User: One arginine on a strand of my target meets the binder through a salt bridge, hydrogen bonds and packing all at once. The target is an FHA domain-containing protein from Gemmataceae, and the binder is a 92-residue minibinder.

Target sequence: MRARLVSADGGPAIDLTKDMTLFGRDEDCDVRLEHKSVSKLHCVIVKTDGLLLLRDLGSTNGTRVNGQRVRRAALLPNDALAVANLKFVVKFGAELEKEDAEAGAKAKNDALAAQLRRNALPDVYPEPKTPKG

Starting binder: NNESIEETIARTRRLIREAKRLIREIKAMKGSSAKLVEIIEMVLESAEEFFEEKLADPSSPRNQEHIRNLAELALILVNMLKELREEDEKNQ

Computed backbone of the complex, before any changes:
Amino acid sequence: MRARLVSADGGPAIDLTKDMTLFGRDEDCDVRLEHKSVSKLHCVIVKTDGLLLLRDLGSTNGTRVNGQRVRRAALLPNDALAVANLKFVVKFGAELEKEDAEAGAKAKNDALAAQLRRNALPDVYPEPKTPKG
Amino acid sequence: NNESIEETIARTRRLIREAKRLIREIKAMKGSSAKLVEIIEMVLESAEEFFEEKLADPSSPRNQEHIRNLAELALILVNMLKELREEDEKNQ
Repeated sequence: MRARLVSADGGPAIDLTKDMTLFGRDEDCDVRLEHKSVSKLHCVIVKTDGLLLLRDLGSTNGTRVNGQRVRRAALLPNDALAVANLKFVVKFGAELEKEDAEAGAKAKNDALAAQLRRNALPDVYPEPKTPKG
Repeated sequence: NNESIEETIARTRRLIREAKRLIREIKAMKGSSAKLVEIIEMVLESAEEFFEEKLADPSSPRNQEHIRNLAELALILVNMLKELREEDEKNQ
């Protein structure tokens, strides 16, 4: 399943290419969020073929889904996710495929190729592009 | 797939138990994986809580979908823990 976090403040999108994606200020995080309000180990998202499970890791400023501070959540398409003060919209499934068609062109045939993880990066930088799933 | 929901539930319970055992083994090794193992343990706790919530109505198609996804999540965690155990064993 392809999944993406779209920044609500115009920053770069975050593609969830790994089974488990760690968020925080720590250099070892998969998505390194260098902002004072973000804890070193802030939250984690685990992705399956039909579930995004969010777990807050005891963050100081909290992890919020649709405005509610959560310890854990099953994320839905179009959920508003806040990692401290950093705001994102969750995209996966049909919504993500619609956005890819608008951005770009090769929608249906590339879905099969995307299973090969052609551009997944193991590093913790926030700019990886999600291969189509 | 062709697995019944009862088989999925049983397999999920087995995977959660295996993950808990692996966490204990890796913590006893006192290797370099301690931080990541604690994160996985917190995820496993949340997955188990979510799984038990869905067992309240296992005939619900939506709850069955969640149970199947939680089985996959538990397998992901077990595989990560096995990899971490291997890495810590190499560094012994």

Advisor: That is target Arg55, which faces the binder's second helix. Every structure and outcome here is computed, with no binding measurements behind it. Each replacement goes into the parent sequence, the best binder so far, and is carried forward only if it improves the prediction.

User: Is p.Glu49Arg a good or bad idea for binding?

Advisor: Bad; predicted binding drops sharply. Glu49, on helix 2, forms salt bridges with target Arg71 and Arg72. Another arginine probably repels them, and the variant cannot be placed reliably.

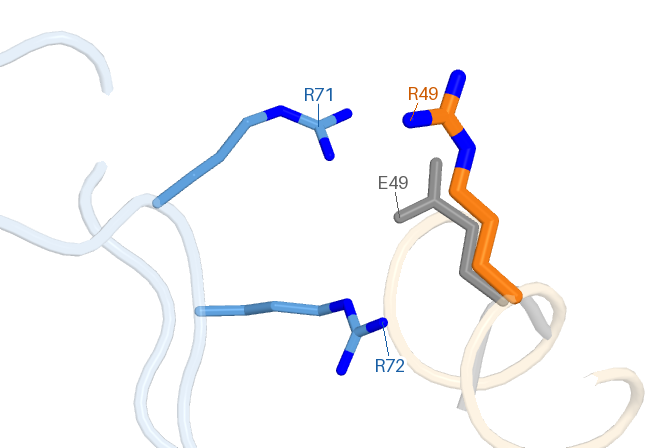
The p.Glu49Arg site, with the old side chain gray, the new one orange, and target Arg71 and Arg72 blue. Throughout, dashed lines are the polar contacts of just the one model drawn; the text follows the consensus of the predictions, so the two can differ.

User: If p.Leu70Met is made, does binding suffer?

Advisor: Yes, it is predicted to suffer badly. Leu70, on helix 3, rests against target Leu51, and with methionine no convincing complex emerges. Leucine's branched shape may matter here.

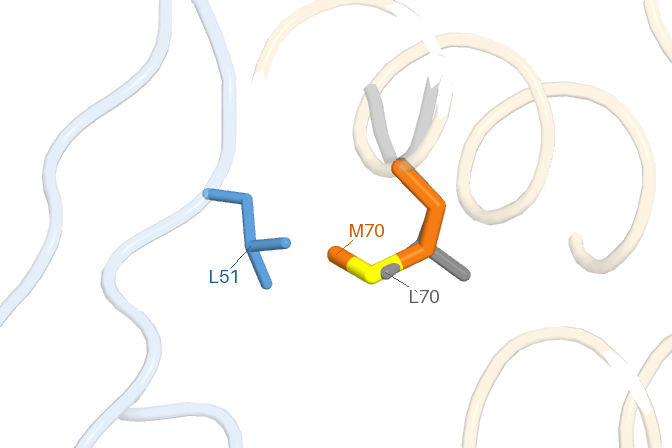
Replacement p.Leu70Met beside target Leu51.

User: With p.Glu49Gln, does the binder hold on any differently?

Advisor: Yes, its modelled hold weakens. Glutamine touches and hydrogen-bonds to target Arg72, but both salt bridges go, suggesting that polarity cannot stand in for charge.

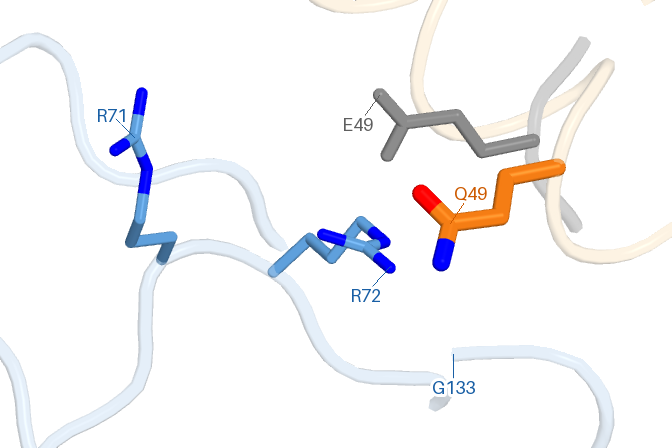
Replacement p.Glu49Gln with target Arg71 and Arg72.

User: What about p.Leu73Val, good idea or bad?

Advisor: Good; predicted affinity rises greatly, and this becomes the parent sequence. On helix 3, Leu73 contacts target Val46, Thr48 and Leu53, whereas valine keeps only Val46. Binder Met80 also leaves target Asp19. Lost contacts don't explain a gain, though a smaller side chain may let the helix settle better.

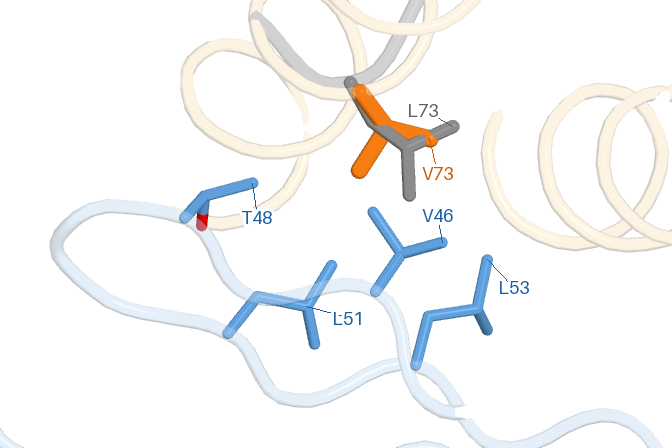
Replacement p.Leu73Val among target Val46, Thr48, Leu51 and Leu53.

User: Would p.Ala47Ile hurt binding?

Advisor: Yes, severely, in the prediction. Either residue at this helix 2 position only grazes target Leu53. Binder Lys35 gains a salt bridge to target Asp26, and binder His66 meets target Val124, so the contacts leave the drop unexplained.

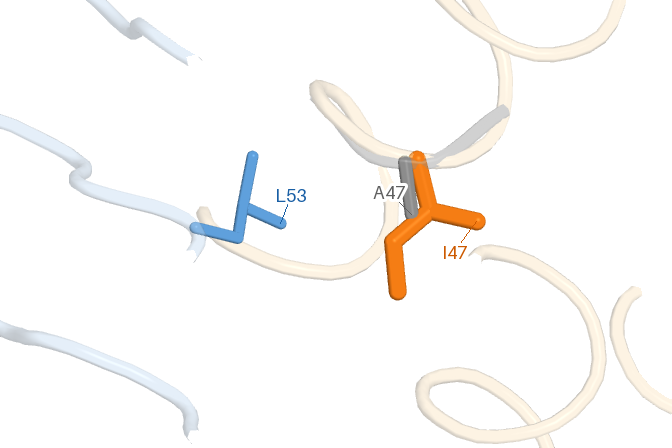
Replacement p.Ala47Ile near target Leu53.

User: Does swapping in p.Glu45Asn change the grip?

Advisor: Yes, the computed grip is much weaker. Glu45, on helix 2, pairs with target Arg55, while asparagine finds no lasting partner. The backbone hydrogen bond from binder Met42 to that arginine also disappears.

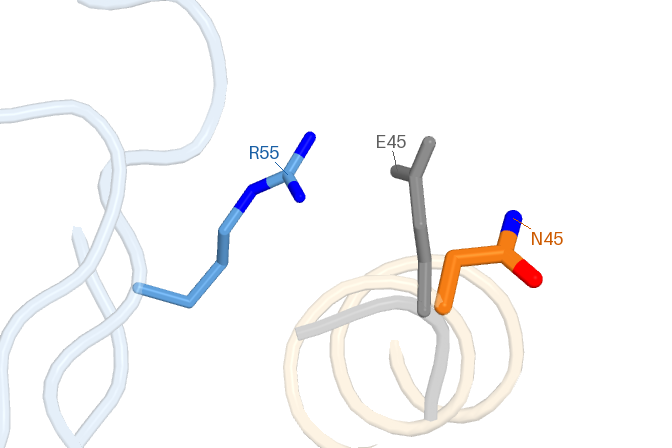
Replacement p.Glu45Asn with target Arg55.

User: Is p.Asn69Val a good move or a bad one?

Advisor: Bad; expected binding falls steeply. Asn69, on helix 3, hydrogen-bonds to the backbone of Gly50 in a target loop. Valine lies against target Thr48 and Leu51, but its side chain cannot hydrogen-bond, which is the likely cost.

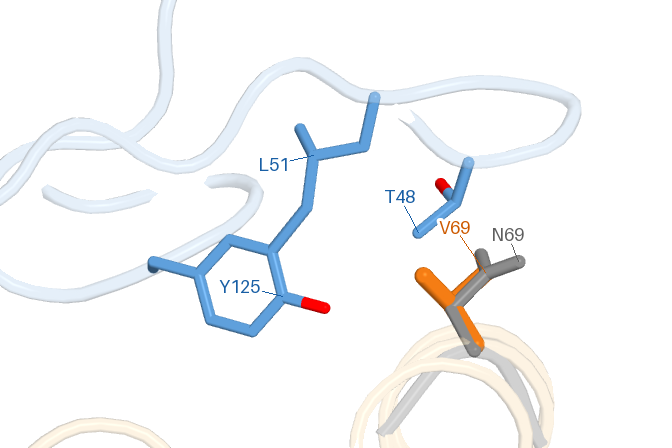
Replacement p.Asn69Val with target Thr48 and Leu51.

User: Would binding suffer with p.Glu45Asp?

Advisor: Yes, predicted binding declines. Aspartate keeps the charge but loses the salt bridge to target Arg55, presumably because it is one carbon shorter.

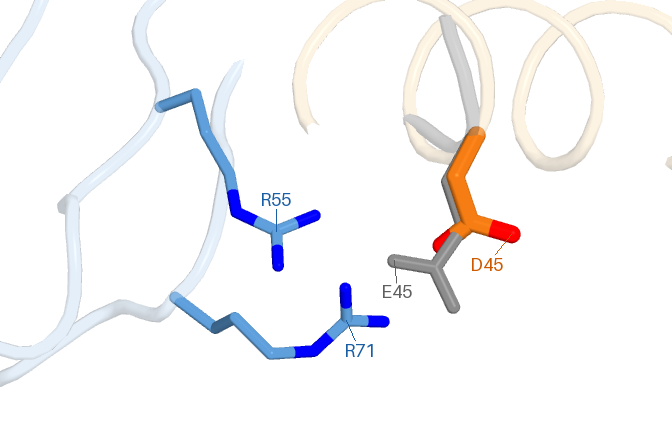
Replacement p.Glu45Asp with target Arg55 and Arg71.

User: If we swap in p.Met42Ser, is the hold any different?

Advisor: Yes, it is predicted to be far poorer. Met42, on helix 2, lies across target Arg55 and Leu57. Serine is probably too small and polar to supply that packing, and the variant's placement becomes uncertain.

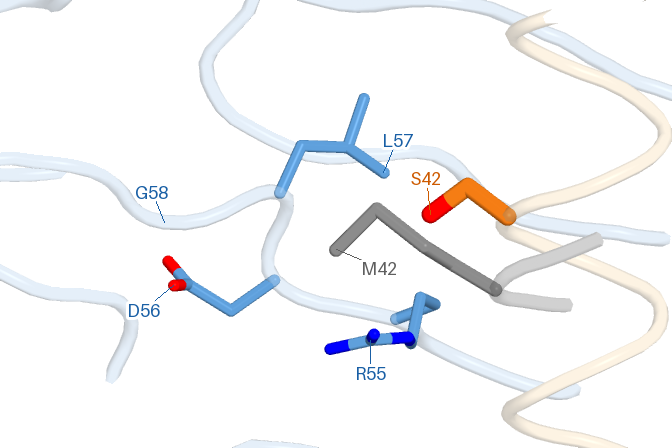
Replacement p.Met42Ser with target Arg55 through Gly58.

User: Good or bad for binding: p.Asn69His?

Advisor: Good; computed affinity rises, making this the parent sequence. Histidine still nestles against target Gly50 and Leu51, and its hydrogen bond goes to target Thr48 instead of Gly50. Taken with the valine variant, this suggests the loop favors a hydrogen-bonding partner.

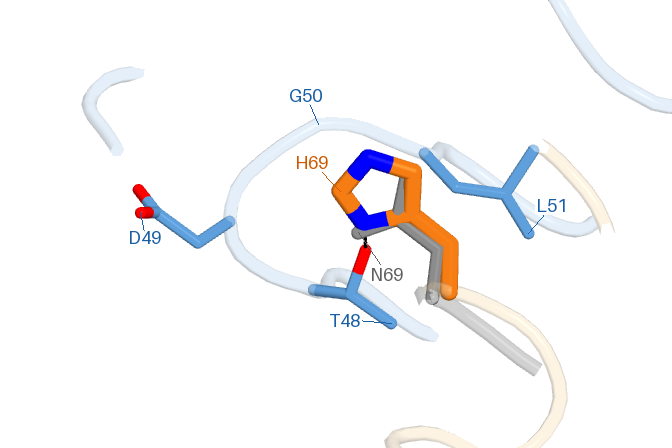
Replacement p.Asn69His with target Thr48 through Leu51.

User: Does binding suffer if p.Glu45Met is made?

Advisor: Yes, the modelled loss is large. In this parent sequence Glu45 bridges to target Arg55 and Arg71. Methionine is long but uncharged and makes no stable contact, and binder Met42 again loses its backbone hydrogen bond.

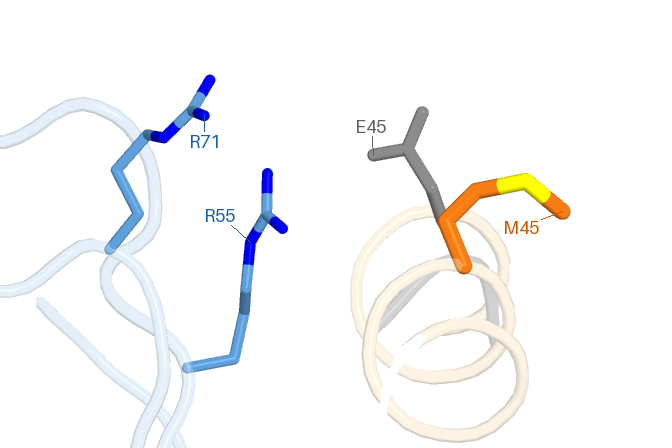
Replacement p.Glu45Met with target Arg55 and Arg71.

User: Does the p.Met42Gln variant hold on differently?

Advisor: Yes, it is expected to hold far less well. Glutamine retains the backbone bond to target Arg55 and contact with target Leu57, but stops packing against the arginine. A new salt bridge from binder Lys35 to target Asp28 apparently cannot compensate.

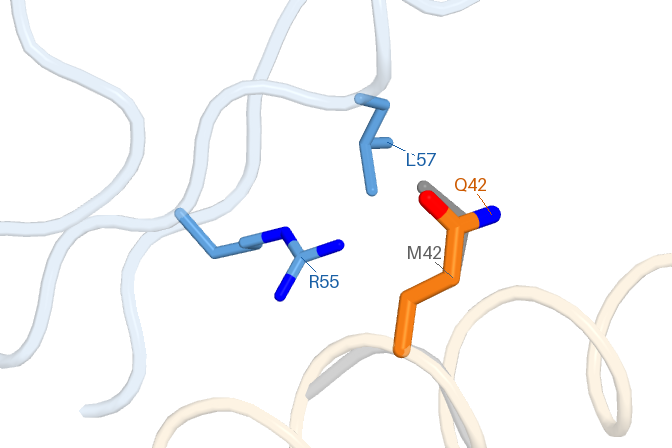
Replacement p.Met42Gln beside target Arg55 and Leu57.

User: And p.His66Phe, good idea or bad?

Advisor: Good; predicted affinity improves, and the parent sequence takes it on. His66, on helix 3, has no consistent partner, whereas phenylalanine reaches target Leu51 and Ala74, plausibly burying that nonpolar patch. Binder His69 also gains contact with target Asp49.

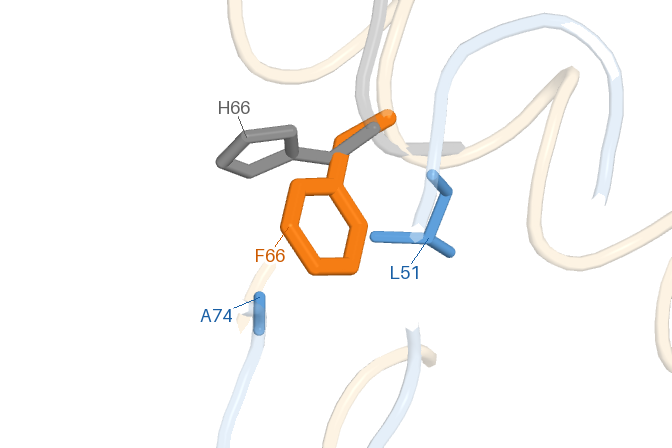
Replacement p.His66Phe with target Leu51 and Ala74.

User: Would p.Glu49Asp weaken binding?

Advisor: No, it is predicted to hold steady. Aspartate keeps the salt bridge to target Arg72 but not Arg71. Binder Glu45 and Glu53 lose their bridges to Arg71 and Arg72 respectively. Given the glutamine and arginine variants, charge seems to matter more than length here.

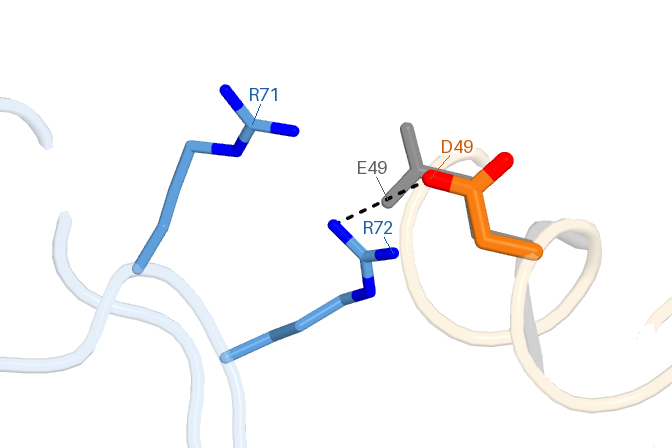
Replacement p.Glu49Asp with target Arg71 and Arg72.

User: With p.Met42Trp swapped in, does the grip change?

Advisor: Yes, the modelled grip loosens greatly. Tryptophan preserves methionine's contacts and adds target Gly58, so the contacts offer no explanation. Its rigid bulk may fit less well than a flexible chain.

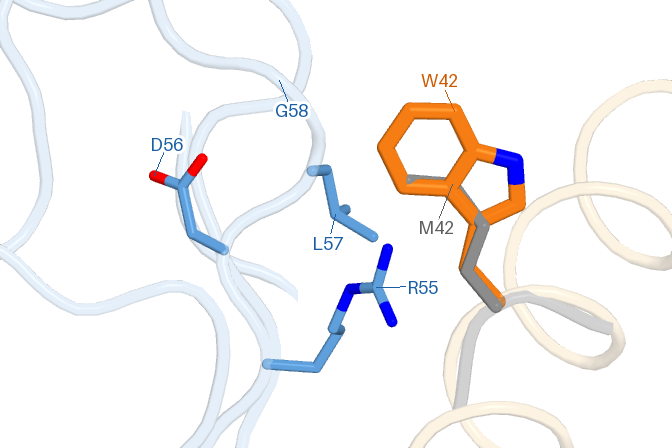
Replacement p.Met42Trp with target Arg55 through Gly58.

User: Is p.Glu53Asp good or bad for binding?

Advisor: Neither; computed binding stays about level. Glu53, on helix 2, pairs with target Arg72, while aspartate has no regular contact. That bridge appears dispensable.

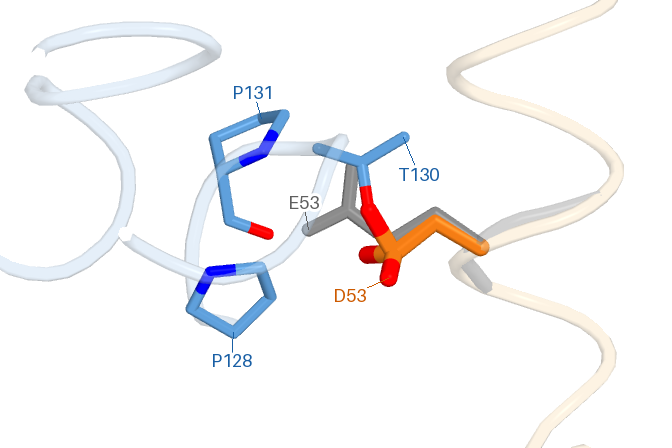
Replacement p.Glu53Asp with target Pro128, Thr130 and Pro131.

User: If p.Val73His is made, is binding harmed?

Advisor: Yes, heavily, by prediction. Valine sits against target Val46, and histidine yields no dependable binding arrangement. Since leucine also trails valine, this spot seems to suit a compact nonpolar residue.

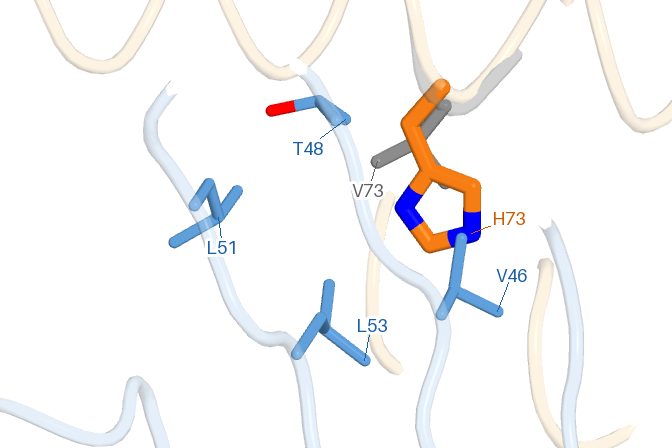
Replacement p.Val73His among target Val46, Thr48, Leu51 and Leu53.

User: Does p.Leu77Tyr alter the hold?

Advisor: Yes, the expected hold is much worse. Leu77, on helix 3, just brushes target Met20, while tyrosine presses against target Met20 and Val46. Binder Glu45 loses its bridge to target Arg71, and binder His69 leaves target Asp49, so the ring may shift the interface.

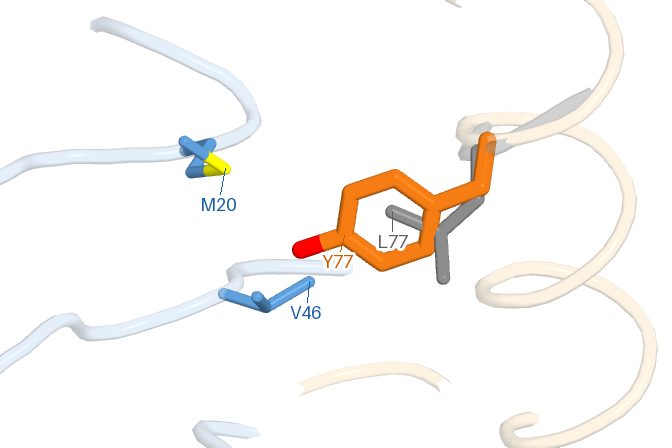
Replacement p.Leu77Tyr with target Met20 and Val46.

User: How about p.Glu72His, good or bad?

Advisor: Neither, really; predicted binding is about the same, so the parent sequence stays. On helix 3, histidine keeps glutamate's contact with target Thr48 but drops its hydrogen bond to the backbone of target Asp49, apparently at little cost.

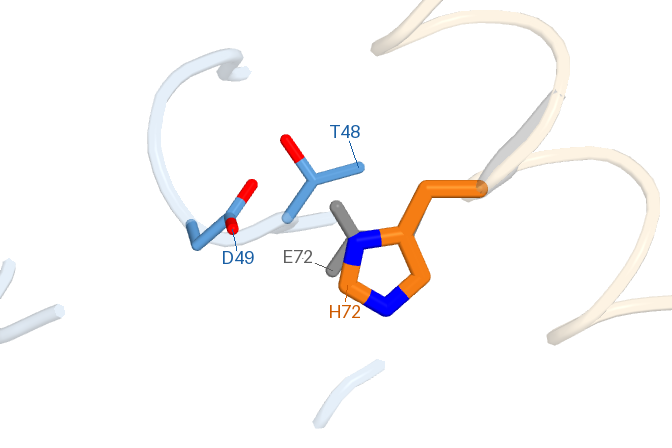
Replacement p.Glu72His with target Thr48 and Asp49.

User: Which design comes out best overall?

Advisor: The one carrying p.His66Phe + p.Asn69His + p.Leu73Val. It is predicted to bind far better than the starting binder, with a confidently modelled interface.

Final sequence: NNESIEETIARTRRLIREAKRLIREIKAMKGSSAKLVEIIEMVLESAEEFFEEKLADPSSPRNQEFIRHLAEVALILVNMLKELREEDEKNQ

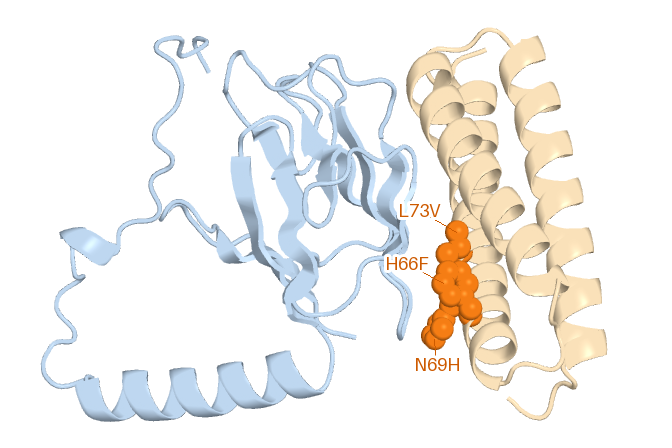
The whole final complex, with the target pale blue, the binder pale orange and the changed side chains as orange spheres.

User: So what does this target want from a binder?

Advisor: On binder helix 2, the predictions favor acidic side chains facing target Arg55, Arg71 and Arg72: glutamate at 45, where reach seems to count, and either glutamate or aspartate at 49. They also favor flexible, nonpolar methionine at 42, over target Arg55 and Leu57.

On binder helix 3, they favor phenylalanine at 66 and leucine at 70 against target Leu51, hydrogen-bonding histidine at 69 beside the target loop, and compact valine at 73 against target Val46. Binder positions 53 and 72 each tolerate the one replacement tried.

The predictions argue against removing the negative charge at 45 or 49, giving up the hydrogen bond at 69, putting polar side chains at 42 or 73, and adding bulk at 42, 47, 73 or 77. Extra contacts alone are a poor guide, since several variants gain them while losing predicted affinity.